A nanobody against a CRM domain-containing protein from Pseudomonadota

Target: MPLSKKQIKFLRAKCHDLKAVIMLGQKGLTEEVLNELEIALTHHELVKIKLSVDDRDERKKMIVKICEKSQSKEVQSIGKTLSVYRVNPDKAIIEIPKG

Starting nanobody: QVQLQESGGGLVQAGGSLRLSCAASGRSISDYDMGWFRKAPGKEREFVAAIRRDDGSTYYADSVKGRFAFSRDNAKNTVYLQMNSLKPEDTAVYYCVAYNFSPFGSSDSGTRIYWGQGTQVTVSS

The site is mainly a helical face of the target, including N35, E36, I39, T42 and H43, which the binder's framework and CDR loops cover. Binder CDR3 also reaches target D17, K19 and V21, while CDR2 meets target N88 and K91. Numbering runs sequentially along each chain, without an antibody scheme.

All structures and binding changes here are a model's predictions, not measurements. Substitutions are always in the binder, and each mutant is compared with the reference, the best design so far.

What does S102T+D108F do in CDR3? Predicted affinity is lower. Binder S102 has no lasting contact, and D108 only grazes target K19. The mutant cannot be placed reliably on the target, so the contacts offer no explanation.

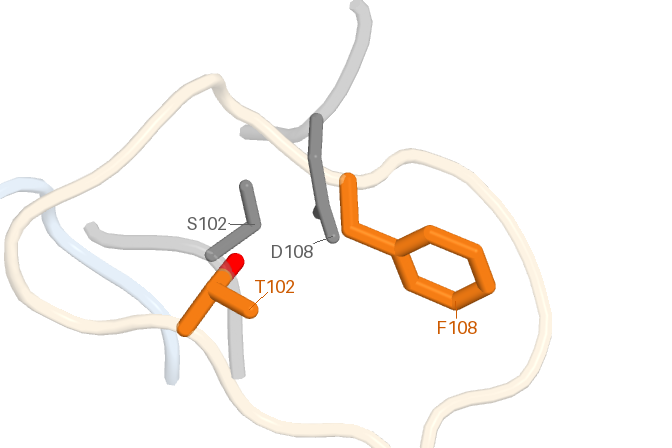
D108F and S102T, with no target residue near enough to draw; close-ups show old side chains in gray, new ones in orange and target residues in blue. Each close-up shows one of several predicted models, with close polar atoms joined by dashes; a bond that most other predictions lack is treated as absent in the text.

How does D33R+R52L fare, in CDR1 and CDR2? It scores below the reference, and its placement is uncertain. Both original residues lie against target H43, and binder R52 also touches target I93. Reversing one charge and removing another may disturb the histidine's surroundings.

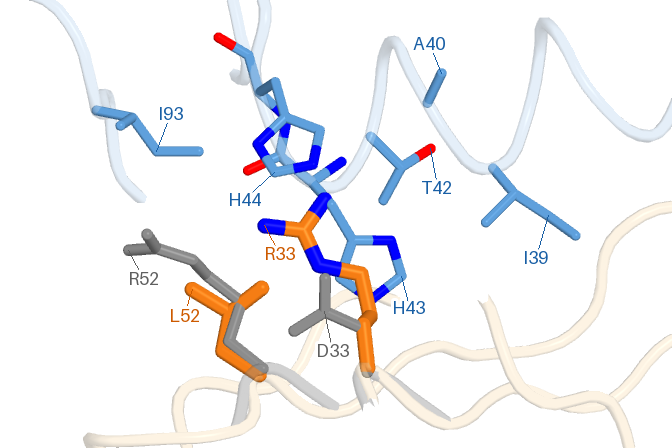
D33R and R52L, overlaid on the reference pose, near target H43 and I93.

What about S57M+S106L, in CDR2 and CDR3? The pair is predicted to impair binding. Binder S57 hydrogen-bonds to target K91, and S106 just brushes target K19. Both hydroxyls give way to hydrophobic groups, but with no dependable structure the cause stays open.

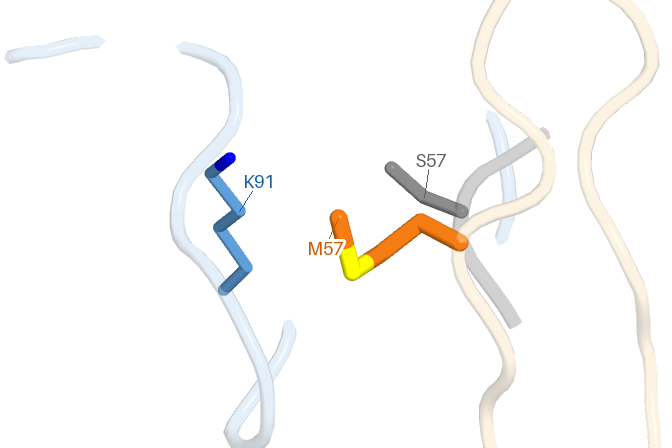
S57M beside target K91.

What happens when CDR3 takes S102R+D108Y+G110L+I113L? Predicted affinity is higher, and this mutant becomes the reference. Binder Y108 rests on target V21, whereas the aspartate hardly reached K19. L110 meets target E36, where glycine only skimmed target M23, and L113 adds target I39 to the E36 contact that isoleucine made. Position 102 still holds nothing steadily.

The pose shifts, costing binder P103 its backbone hydrogen bond with target K19 and binder F104 its contact with target D17. The added nonpolar contact plausibly outweighs these losses, though no single substitution can take the credit.

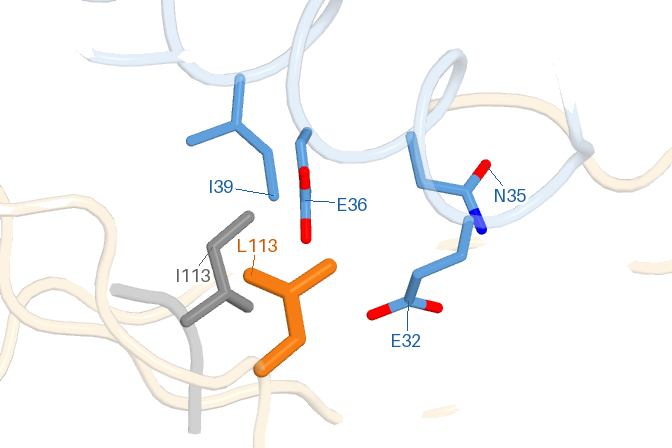
I113L among target E32, N35, E36 and I39.

Where does R52K+N100S+R102S+T111P land? It comes out behind in the prediction, without a trustworthy pose. In this reference, binder R52 scarcely touches target H43, and the three CDR3 residues have no stable contacts. The interface therefore explains little, although proline could restrict the loop's shape.

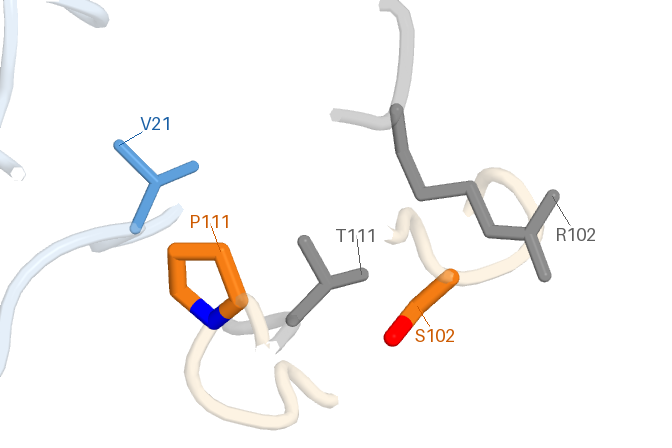
T111P and R102S, overlaid on the reference pose, with target V21.

And D55T+Y108D, in CDR2 and CDR3? Predicted affinity is far lower, and the binding arrangement is unresolved. Binder D55 forms a salt bridge with target K91, which neutral threonine cannot make. Aspartate at 108 removes the ring that covers target V21. Either loss could matter.

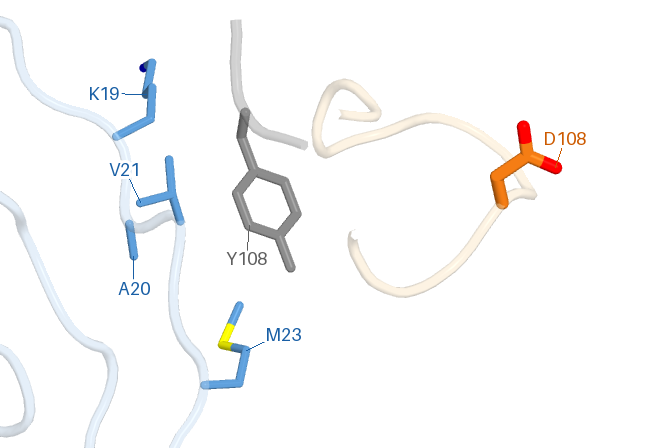
Y108D, overlaid on the reference pose, near target K19, V21 and M23.

How does S57L+S109N compare? It scores below the reference. Leucine cannot keep binder S57's side-chain hydrogen bond to target K91, while S109 in CDR3 has only a glancing contact with target V21. The model finds no convincing placement, so neither substitution can be singled out.

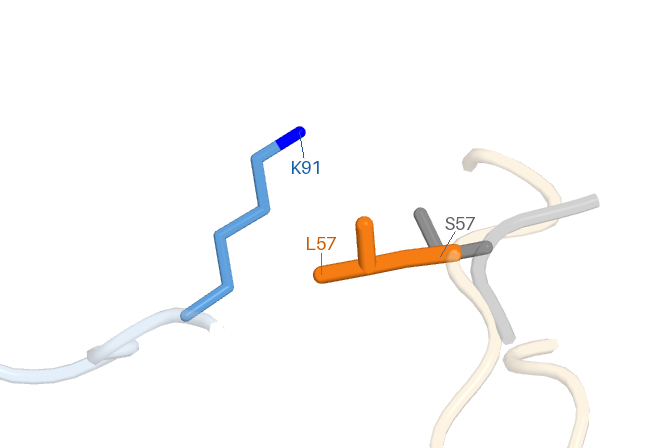
S57L next to target K91.

What comes of P103K+S106E in CDR3? The pair is predicted to improve binding greatly and is carried into the reference. Neither original residue holds the target steadily, nor does K103, but E106 now touches target D17. Elsewhere, binder Y59 gains target H43 and binder Y108 gains target L18.

Two acids side by side do not explain such a gain. Replacing the rigid proline may let the loop settle more closely, but that is an inference.

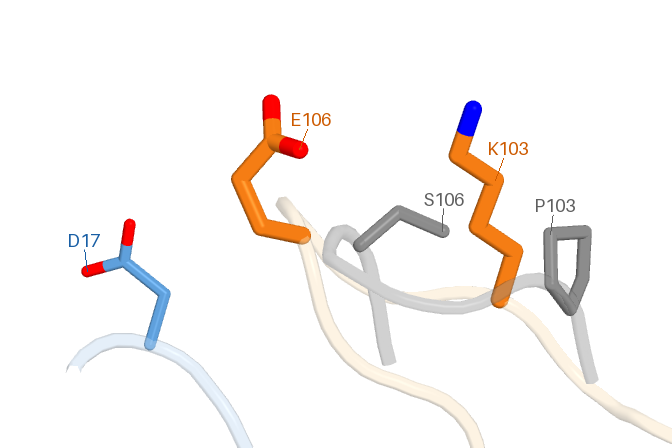
S106E and P103K with target D17, the earlier binder overlaid on the new pose.

What is the effect of Y59Q+S107D? This mutant falls far behind in the prediction. In CDR2, Y59 spans target T42, H43 and N88, whereas glutamine keeps only T42. In CDR3, S107 touches target L18 and hydrogen-bonds to the K19 backbone; aspartate instead meets target V21 and forms a salt bridge with target K48.

Binder Y108 gains backbone hydrogen bonds but stops resting on target V21, and binder F104 and E106 lose their contacts. The new polar bonds apparently do not repay the lost fit.

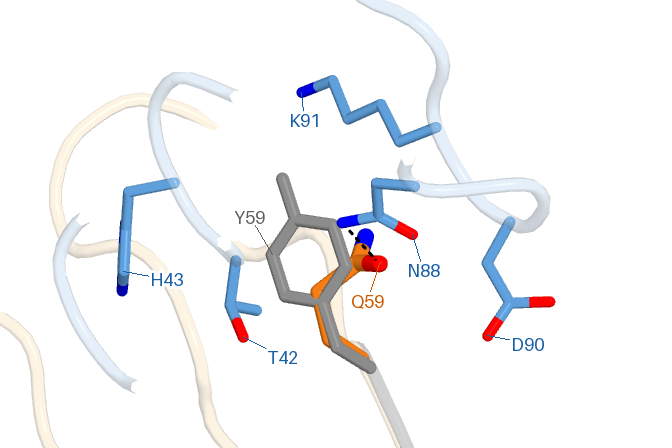
Y59Q near target T42, H43 and N88.

Suppose CDR3 receives S107W+Y108N+S109T+L110F: what then? Predicted affinity drops sharply, and no pose is well supported. By now binder Y108 lies against target L18, V21 and H44 and hydrogen-bonds to the target L46 backbone, a reach asparagine probably cannot match. Bulky rings also replace S107, beside target L18 and K19, and L110, against target E36 and I39, and might crowd both places. Binder S109 has little contact to lose.

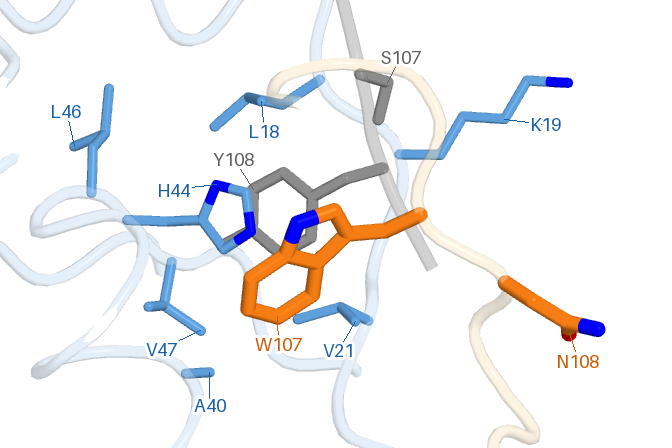
Y108N and S107W, overlaid on the reference pose, near target L18, K19, V21 and H44.

How about D33E+Y99F+Y108A+L113F? It scores far below the reference, with its position on the target in doubt. Binder Y99 touches target I39 and hydrogen-bonds to H43, and phenylalanine lacks its hydroxyl. Alanine removes the broadly engaged ring at 108. The other two substitutions enlarge binder D33, against target H43, and L113, against target N35, E36 and I39. Any of these could contribute.

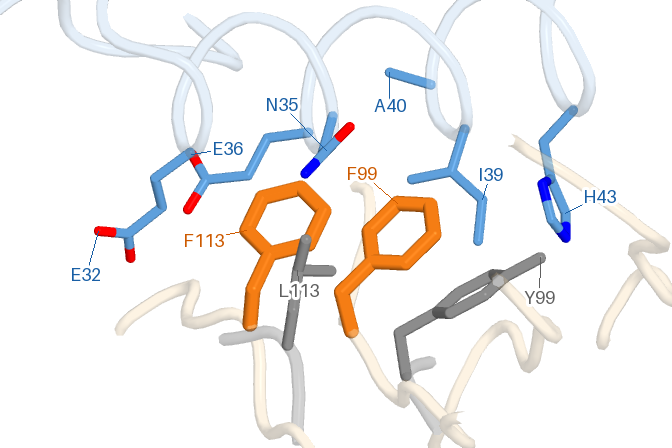
L113F and Y99F with target N35, E36, I39 and H43.

What does the model make of F101V+S107N in CDR3? It predicts much lower affinity. Binder F101 covers target I39, A40, H43 and H44, but the smaller valine reaches only the histidines. N107 keeps serine's contacts and adds a hydrogen bond to the target D17 backbone.

Binder R52 also gains a hydrogen bond to target H43, while binder D33, F104 and E106 lose contacts. Extra hydrogen bonds again seem a poor exchange for close packing.

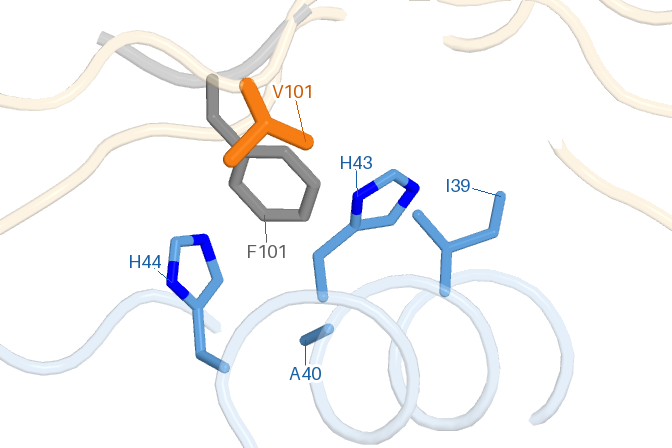
F101V with target I39, A40, H43 and H44.

What follows from S57I+N100Q, in CDR2 and CDR3? The mutant comes out ahead in the prediction and becomes the reference. Binder I57 gives up serine's hydrogen bond but still lies against target K91, whose long hydrocarbon stem can suit a nonpolar neighbor. Position 100 has no consistent contact before or after.

Methionine and leucine at 57 appeared in mutants that lost, with other partners and earlier references. Hydrophobicity alone is thus no established explanation, and Q100 may contribute indirectly.

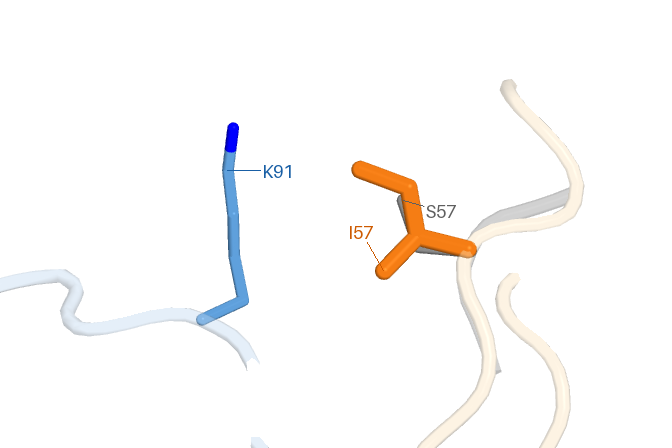
S57I alongside target K91.

Where does D33Y+R52M stand? Its predicted affinity is far lower. Tyrosine touches target H43 as aspartate did, and methionine, like arginine, only grazes it. The clearer losses are elsewhere: binder Y60's backbone hydrogen bond to target D90, binder Y108's contact with target L18, and binder L113's with target E32. Removing the two charges may subtly alter how the whole binder sits.

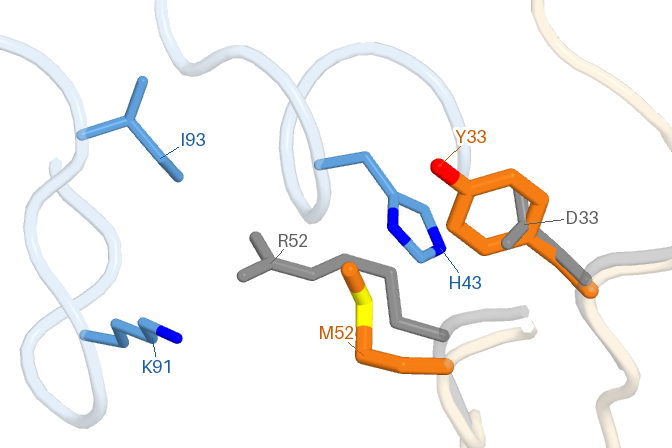
D33Y and R52M with target H43, K91 and I93.

And if CDR1 and CDR2 take D33H+R52Q+T58H+Y59F? The combination is predicted to impair binding severely. Binder H33 stays against target H43, and Q52 gains a hydrogen bond to it. F59 keeps tyrosine's contacts and adds target K91. Against that, H58 loses threonine's faint touch on target D90, and binder Y108 leaves target L18. These modest changes do not account for so large a fall.

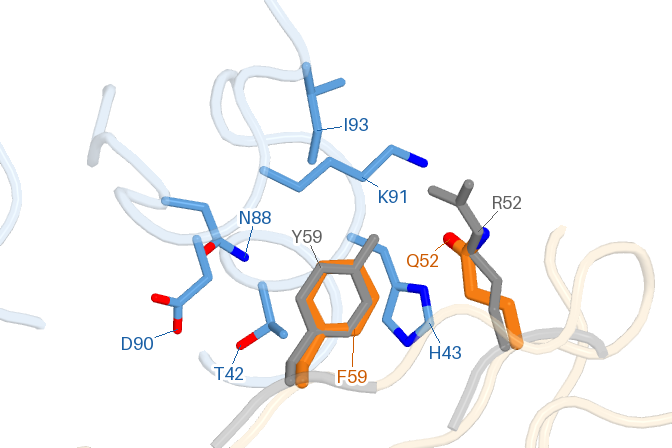
Y59F and R52Q near target T42, H43, N88 and K91.

How does I57W+Y99I+F104D+Y108M turn out? It scores far below the reference and yields no credible placement. Three CDR3 rings disappear: Y99 against target I39 and H43, F104 against target K19, and Y108 against target L18, V21 and H44. Both tyrosine hydroxyls go with them, and tryptophan adds bulk beside target K91. Lost aromatic contact is a plausible cause, though untested on its own.

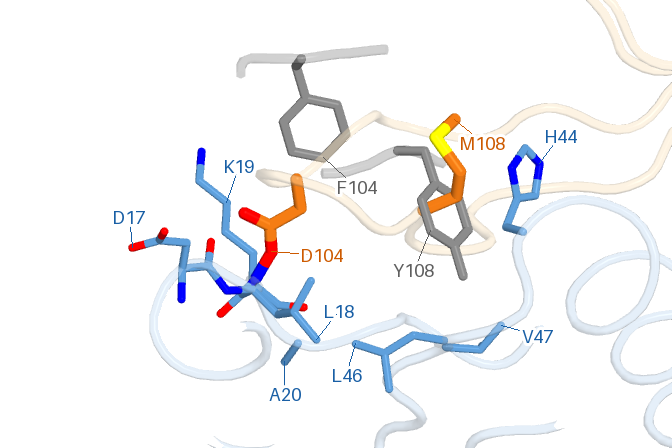
Y108M and F104D near target D17, L18, K19 and H44.

What results from I57S+F101I+L110G+L113I? Predicted affinity is much lower. Binder I101 no longer reaches target A40, G110 leaves target E36 and I39, and I113 loses target E32. The pose shifts, and binder F104, E106 and S107 lose contacts with target K19, D17 and L18, respectively. Binder S57 regains its hydrogen bond to target K91 and D55 its salt bridge, but these apparently cannot offset the thinner CDR3 packing.

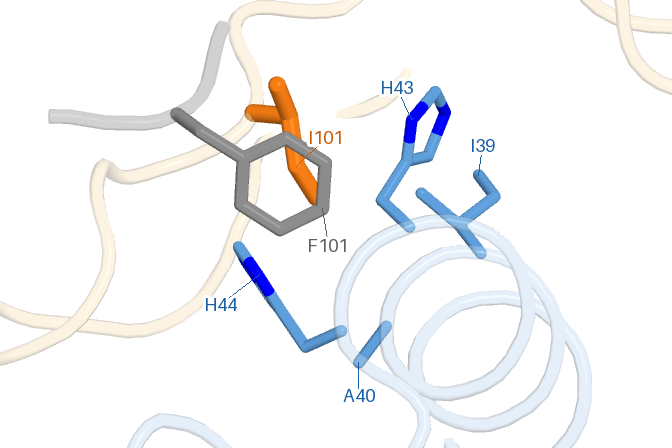
F101I against target I39, A40, H43 and H44.

The best design overall carries S57I+N100Q+S102R+P103K+S106E+D108Y+G110L+I113L. It scores far above the starting nanobody, and its interface is predicted with confidence.

Its sequence: QVQLQESGGGLVQAGGSLRLSCAASGRSISDYDMGWFRKAPGKEREFVAAIRRDDGITYYADSVKGRFAFSRDNAKNTVYLQMNSLKPEDTAVYYCVAYQFRKFGESYSLTRLYWGQGTQVTVSS

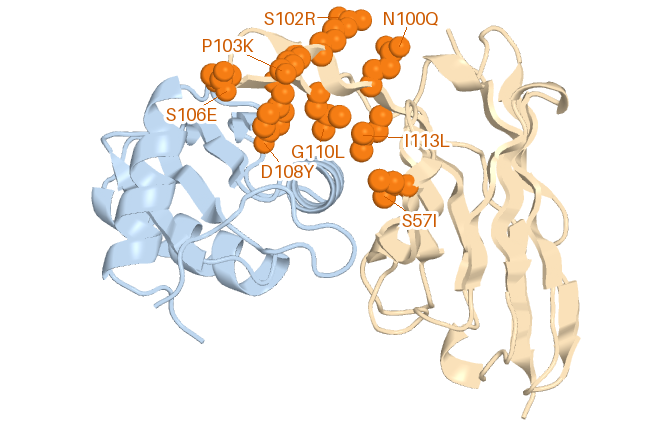
The whole final complex, with the target pale blue, the binder pale orange and the side chains that differ from the start as orange spheres.

So what does this target want? The predictions favor broad aromatic and aliphatic coverage of target I39, A40, H43 and H44. Binder Y99 and F101 supply the rings, with Y99 also hydrogen-bonding to H43, while leucines at 110 and 113 cover target E36 and I39. Near target L18, K19 and V21, they favor tyrosine at binder 108, phenylalanine at 104 and a small serine at 107, with Y108 and S107 bonding to the target backbone.

Around these, the favored design keeps binder Y59 across target T42, H43 and N88, and I57 against target K91. Framework F37, F47 and W115 lie along the helix, and binder E44 and K65 form salt bridges with target K69 and D90. Binder Q100, R102, K103 and E106 belong to the favored set, although contacts do not explain their value.

The predictions argue against shrinking the rings at binder 59, 99, 101 and 108, replacing binder D33 or R52, or trading close packing for extra polar bonds. Since every substitution came with others, these preferences describe combinations more securely than single residues.